The target is an ABM domain-containing protein from Pseudomonadota.

Target sequence: MKHLIVSYAIKPDLVEENARLIRAVFDELNAQSPKGLRYAALRDDNGRFVHIVEQADGAPGLEEHASFRAFQKSFGDRCSARPEVRELAIIGAYAMMQDAAEYPAAG

Starting nanobody, numbered sequentially like the target: QVQLQESGGGLVQAGGSLRLSCAASGNISSALEMGWYRQAPGKEREFVAGIAVFLIYYADSVKGRFTISRDNAKNTVYLQMNSLKPEDTAVYYCAARYSSGAEYYWGQGTQVTVSS

Modelled complex:
Amino acid sequence: MKHLIVSYAIKPDLVEENARLIRAVFDELNAQSPKGLRYAALRDDNGRFVHIVEQADGAPGLEEHASFRAFQKSFGDRCSARPEVRELAIIGAYAMMQDAAEYPAAG
Amino acid sequence: QVQLQESGGGLVQAGGSLRLSCAASGNISSALEMGWYRQAPGKEREFVAGIAVFLIYYADSVKGRFTISRDNAKNTVYLQMNSLKPEDTAVYYCAARYSSGAEYYWGQGTQVTVSS
Repeated sequence: MKHLIVSYAIKPDLVEENARLIRAVFDELNAQSPKGLRYAALRDDNGRFVHIVEQADGAPGLEEHASFRAFQKSFGDRCSARPEVRELAIIGAYAMMQDAAEYPAAG
Repeated sequence: QVQLQESGGGLVQAGGSLRLSCAASGNISSALEMGWYRQAPGKEREFVAGIAVFLIYYADSVKGRFTISRDNAKNTVYLQMNSLKPEDTAVYYCAARYSSGAEYYWGQGTQVTVSS
């Protein structure tokens, strides 16, 4: 099982579009409930996004979802800086990311 | 130890296309990042295109003209370069990083020359 963090900055005028595309990914994932994937996406108020991904070996990747391919399309054009990726080891976790569905519904 | 070998460089007229390949000895599906950098004479090496696990991103100067892709079965990363300009002339390097904080593995480079 890989534990990855990916972070990047989005051009100011494209931040809301990037967030919209990500919300569509979570709508699809919540409807389909795929196995072997745990995933959260967060943003700050300055256009930085963080993705935390936990994927079982051999599980279907995010790119198998149409909403994720839509998010990926032109992703680089939305970026204002190169993404960073790190593989992390878990030291511990307490009650986080389990309530990601508490974000306001897209309007 | 991962070895990277670029191919596909050459001389092409402005407006033309080339496809670069990077064959890797290590499993590319395990890489945290793979990508392409370039270095023109007298200039610093600069980022061109990359794949960070599931994200693909490009330098502003190549967006819309270059496409990075990978073929896990062939253990190969590609750079499709369209609408080439003389300012794209450089040695192109394949690069890969397999763990956080690790140094990049680099290929030997392949020359791309775009004549006007």

All structures and outcomes here come from computer prediction, not measurement, and real binding may differ.

Problem: What does L32->W, in the binder's CDR1, do to the starting design?

Solution: Predicted binding is sharply reduced. L32 rests against target E87, whereas the mutant cannot be placed on the target with confidence. The indole may be too bulky for this spot.

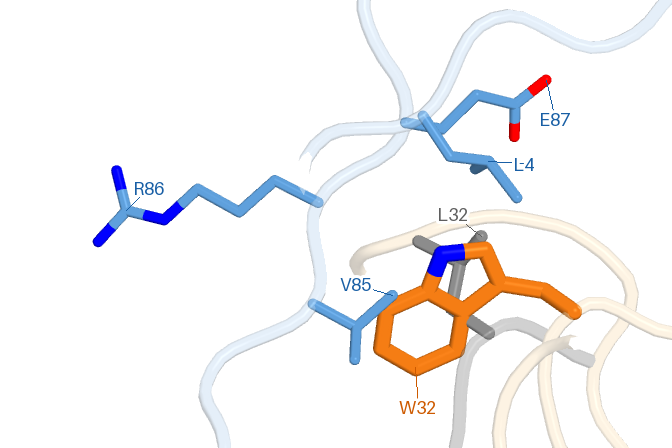
L32->W beside target V85, R86 and E87, with the old side chain gray, the new one orange and target residues blue. Only one of the repeated predictions is pictured each time, with dashes for its possible hydrogen bonds; a bond that most other predictions lack is treated as absent in the text.

Problem: How does S30->N, also in CDR1, fare?

Solution: Predicted binding is essentially unchanged. Serine only grazes target K2, while the longer asparagine hydrogen bonds to it. Such a bond may gain little over bonding to water. The starting design stays.

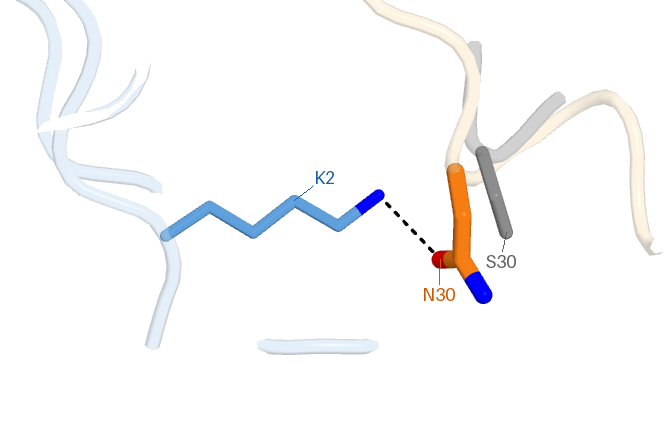
S30->N beside target K2.

Problem: What follows from V53->A + G101->N, in CDR2 and CDR3?

Solution: Predicted binding is improved, and this mutant becomes the best design so far. Binder V53 packs against target L4 and V85, which alanine only brushes, and N101 makes faint contact with target R86. Meanwhile, binder F54 gains target H51, binder L55 gains P83, and the backbone hydrogen bond to target Q72 passes from F54 to I56. A smaller residue may let CDR2 settle differently, but neither substitution can be credited alone.

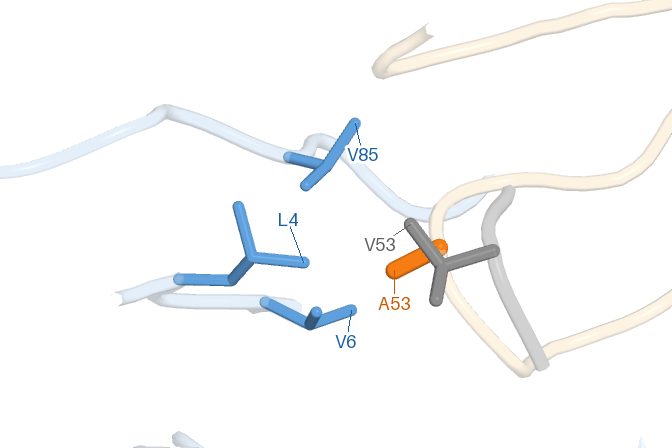
V53->A beside target L4, V6 and V85.

Problem: What happens when F54->W enlarges a CDR2 ring?

Solution: The mutant leaves predicted binding about level and is not kept. F54 sits among target V6, H51, V53, L62 and F68. Tryptophan trades V6 and H51 for L4, hydrogen bonds to E63 and takes over the backbone bond to Q72. Gains and losses seem to cancel.

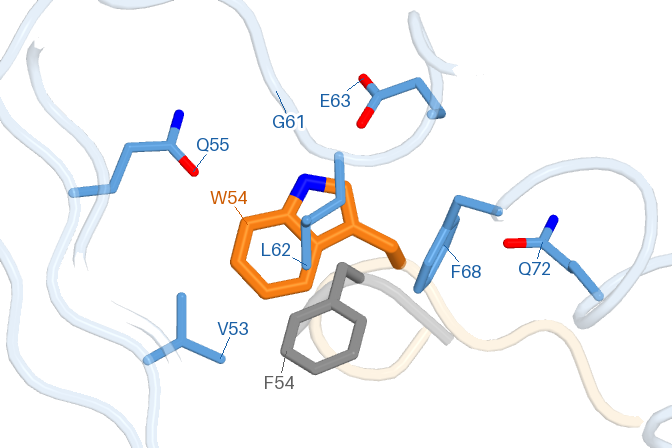
F54->W near target V53, L62, E63, F68 and Q72.

Problem: What is the effect of a negative charge in CDR3, through S100->D?

Solution: Predicted binding holds steady, so serine stays. Both residues lie against target R86 and hydrogen bond to the backbone of E87. Aspartate adds a salt bridge with R86, perhaps offset by the cost of stripping water from the charges.

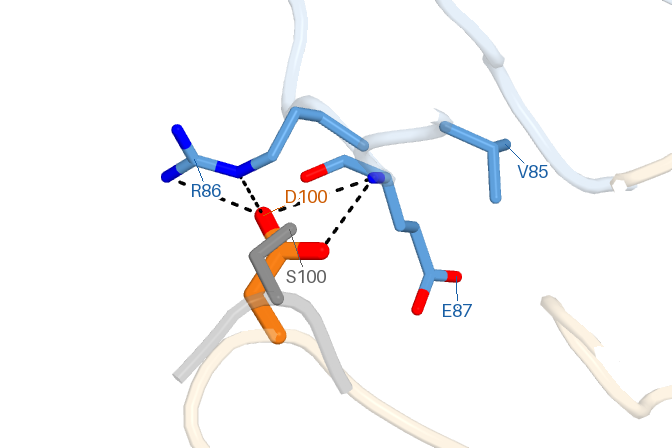
S100->D beside target V85, R86 and E87.

Problem: How does the binder respond to I56->V + R97->Y, in CDR2 and CDR3?

Solution: Predicted binding is greatly reduced. In the best design so far, the backbone of I56 hydrogen bonds to target Q72, and R97 bonds to the backbone of target V85. The mutant has no reliable placement, so contacts cannot show which substitution is responsible.

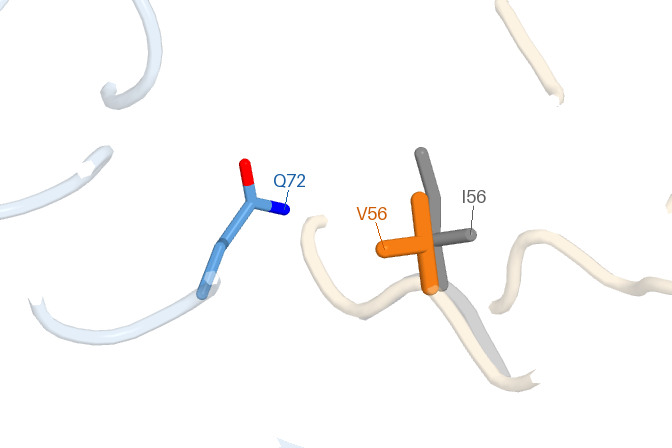
I56->V beside target Q72.

Problem: What comes of F54->D + Y57->V, both in CDR2?

Solution: This pair reduces predicted binding. Aspartate bonds to the backbone of target L62, but loses V6, H51 and V53 and sits near the like-charged E63. Valine keeps target R82 and P83 and gains F75, while giving up G76 and C79. Lost packing or charge repulsion could each contribute.

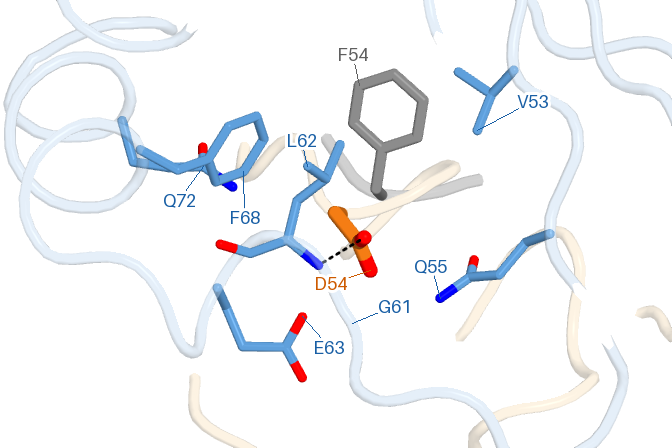
F54->D near target V53, L62, E63, F68 and Q72.

Problem: And Y57->K on its own?

Solution: Predicted binding is reduced. Tyrosine lies along target G76, C79, R82 and P83. Lysine gives up that packing and brings a positive charge close to R82, probably causing repulsion. The binder shifts, and its framework residue F47 also loses R82.

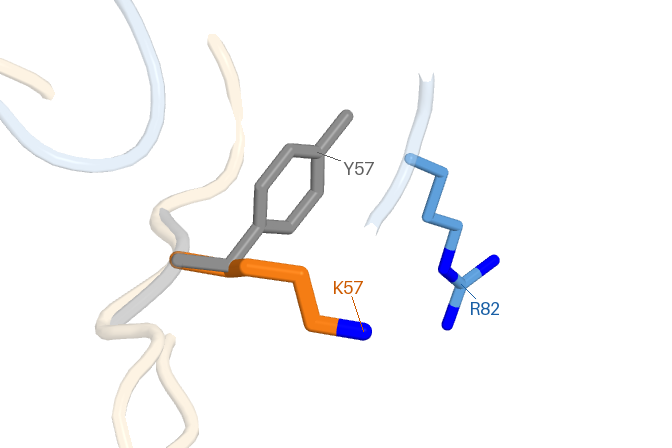
Y57->K beside target R82, with the old binder laid onto the new pose.

Problem: What does a small polar residue do next door, in I56->S?

Solution: The mutant shows reduced predicted binding. Serine only skims target Q72, F75 and G76, and the backbone bond to Q72 moves to binder F54. Binder F54 also loses target H51, and binder L55 loses Y8. Isoleucine may help hold its neighbours in position.

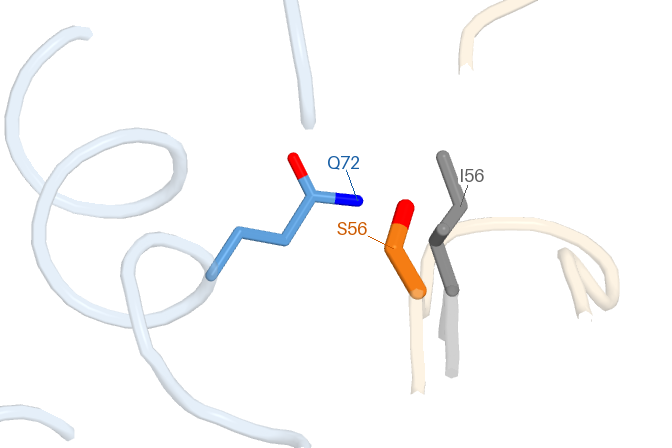
I56->S beside target Q72.

Problem: Where does A52->Y, in CDR2, leave the design?

Solution: Predicted binding is improved, giving a new best design so far. Alanine reaches only target V85, while tyrosine also covers R82 and P83. The ring probably fills open space, its flat face suiting both proline and arginine. Binder L32 also replaces binder E33 against V85.

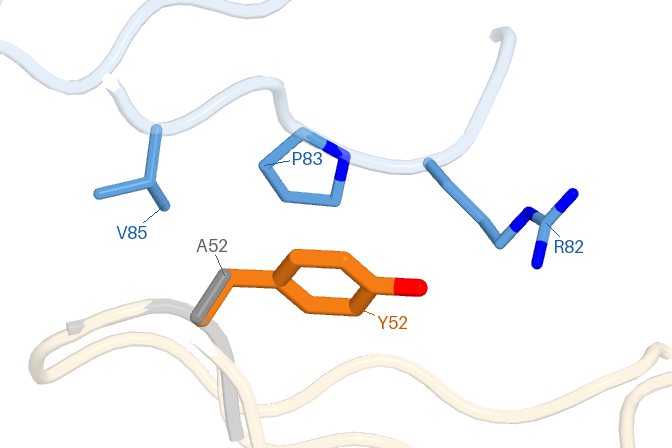
A52->Y beside target R82, P83 and V85.

Problem: What results from Y57->H + R97->G?

Solution: Together they reduce predicted binding. Histidine keeps target G76, R82 and P83 but falls short of C79 and A81. Glycine, lacking a side chain, loses the bond to the backbone of target V85. Either loss could matter.

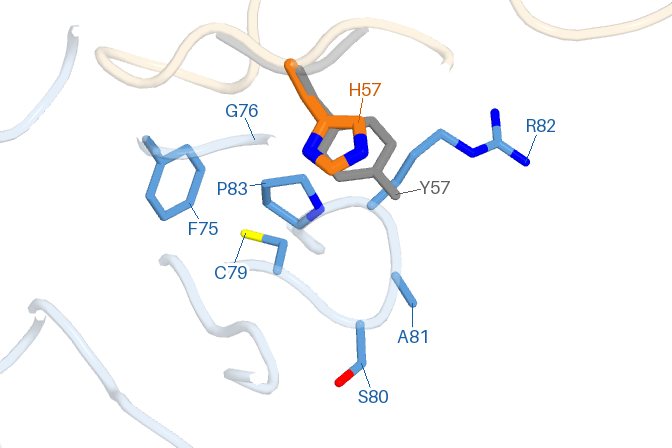
Y57->H near target G76, C79, A81, R82 and P83.

Problem: How does Y57->M + S100->T compare?

Solution: Predicted binding is much the same, and neither substitution is kept. Methionine retains target G76, C79, R82 and P83, exchanging A81 for F75. Threonine preserves the bond to the backbone of target E87 and leans on R86. A long nonpolar chain can apparently stand in for the ring, at least in this pairing.

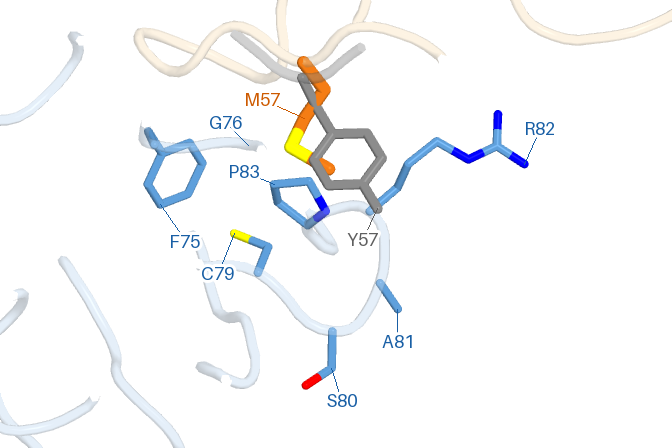
Y57->M near target F75, G76, C79, R82 and P83.

Problem: What about Y57->N?

Solution: Here predicted binding is reduced. Asparagine touches target F75 and P83 but loses G76, C79, A81 and R82. It seems too short and polar to cover this stretch.

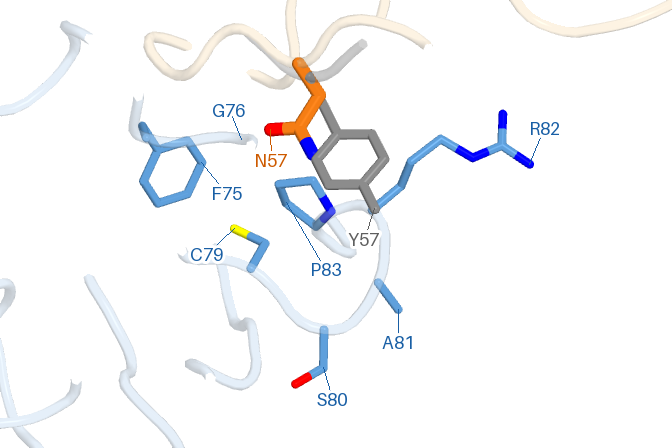
Y57->N near target F75, C79, R82 and P83.

Problem: What does L32->F + I56->V bring?

Solution: Reduced predicted binding. Phenylalanine adds target R86 to leucine's contacts with V85 and E87, and valine keeps the backbone bond to Q72, so the contacts do not explain the drop. The complex does hold together with V56, hinting that R97->Y drives the earlier loss of placement.

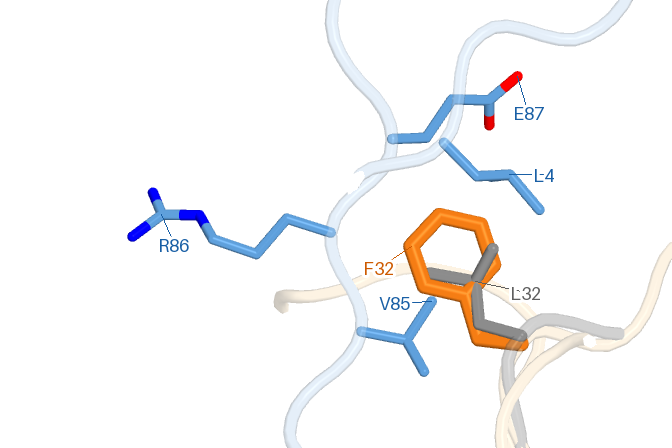
L32->F beside target V85, R86 and E87.

Problem: What does F54->W do now that the binder carries Y52?

Solution: Predicted binding is improved, and the mutant becomes the best design so far. Tryptophan now keeps target V6 and H51 along with V53, L62 and F68, adds packing against E63, and takes the backbone bond to Q72. Binder L55 regains target P83, though binder K63 loses a salt bridge with D77. Only Y52 distinguishes this mutant from the earlier F54->W, so it may help seat the larger ring.

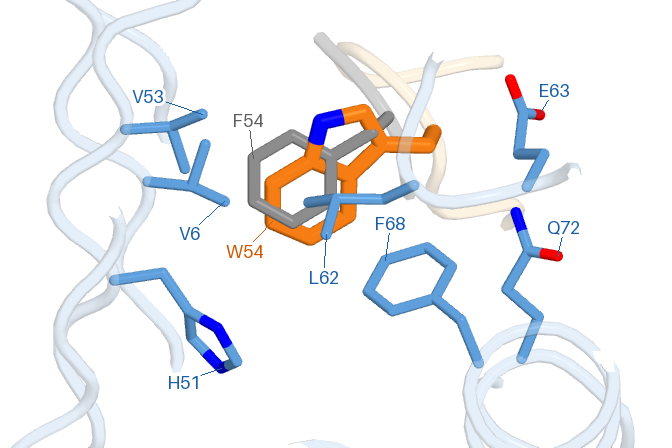
F54->W among target V6, H51, V53, L62, E63, F68 and Q72.

Problem: How does a flexible chain fare in CDR1, with L32->M?

Solution: Predicted binding is strongly reduced. Methionine meets target V85, R86 and E87 just as leucine does. Binder W54 swaps target H51 for L4 and binder L55 loses P83, but these small changes hardly explain so large a fall. Leucine's compact, branched shape may be what matters.

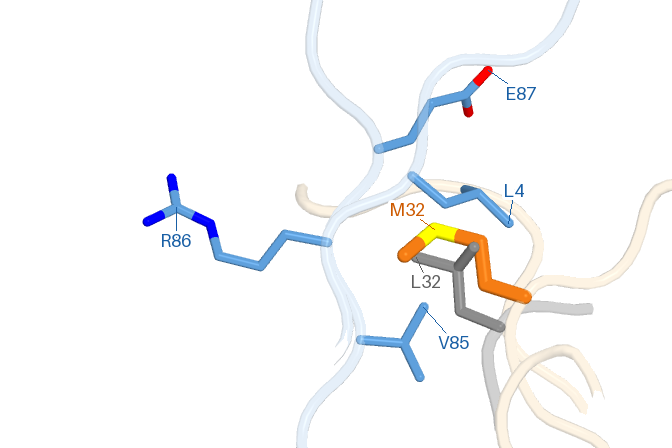
L32->M beside target V85, R86 and E87.

Problem: What is the outcome of L55->G + R97->N, in CDR2 and CDR3?

Solution: The pair reduces predicted binding by a wide margin. L55 nestles against target Y8, F71, F75 and P83, whereas glycine merely grazes Q72. Asparagine loses the bond to the backbone of target V85, and binder L32 and A53 lose V85 too. An emptied hydrophobic pocket is a likely cost, though the substitutions cannot be separated.

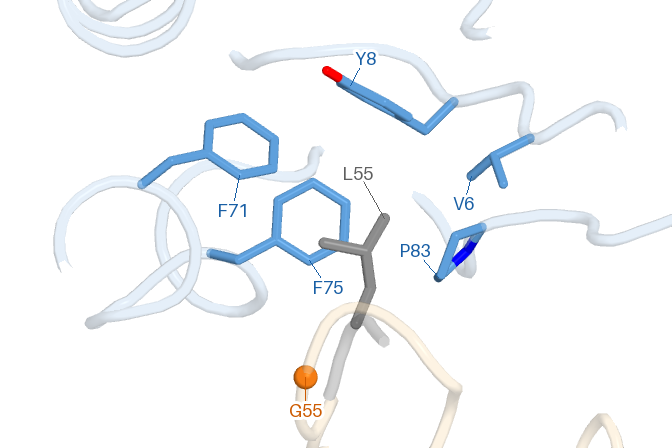
L55->G near target V6, Y8, F71, F75 and P83.

The best design overall carries A52->Y + V53->A + F54->W + G101->N, with a confidently modelled interface and predicted binding greatly improved over the start.

Final sequence: QVQLQESGGGLVQAGGSLRLSCAASGNISSALEMGWYRQAPGKEREFVAGIYAWLIYYADSVKGRFTISRDNAKNTVYLQMNSLKPEDTAVYYCAARYSSNAEYYWGQGTQVTVSS

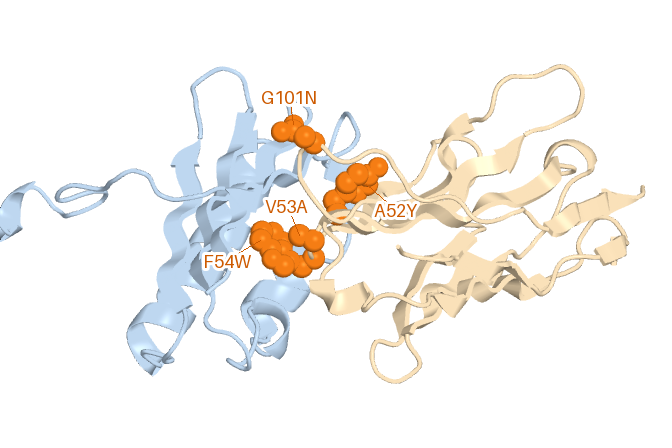
The final complex, with the target pale blue, the binder pale orange and side chains that differ from the start as orange spheres.

The predictions favor a binder whose CDR2 lays nonpolar side chains across the target's strands and helices. That means tyrosine at 52 over target R82, P83 and V85, and a large aromatic at 54 among target V6, H51, V53, L62 and F68, preferably tryptophan once Y52 is present. Leucine at 55 fits against target Y8, F71 and F75. Position 57 suits a long, uncharged residue that reaches target C79, such as tyrosine or perhaps methionine. Alanine at 53 is favored in combination with asparagine at 101.

Around this core, the predictions favor keeping binder L32 against target V85 to E87, I56 within CDR2, and R97 bonded to the backbone of target V85, although R97 is only ever replaced alongside another substitution. Framework Y37 and F47 also meet target R82. Extra polar contacts from binder positions 30 and 100 offer little. They disfavor replacing L32, placing a positive charge at 57 beside target R82, and putting short polar residues at 56 or 57. Acid at 54 near target E63 and glycine at 55 also look unpromising, on the evidence of paired substitutions.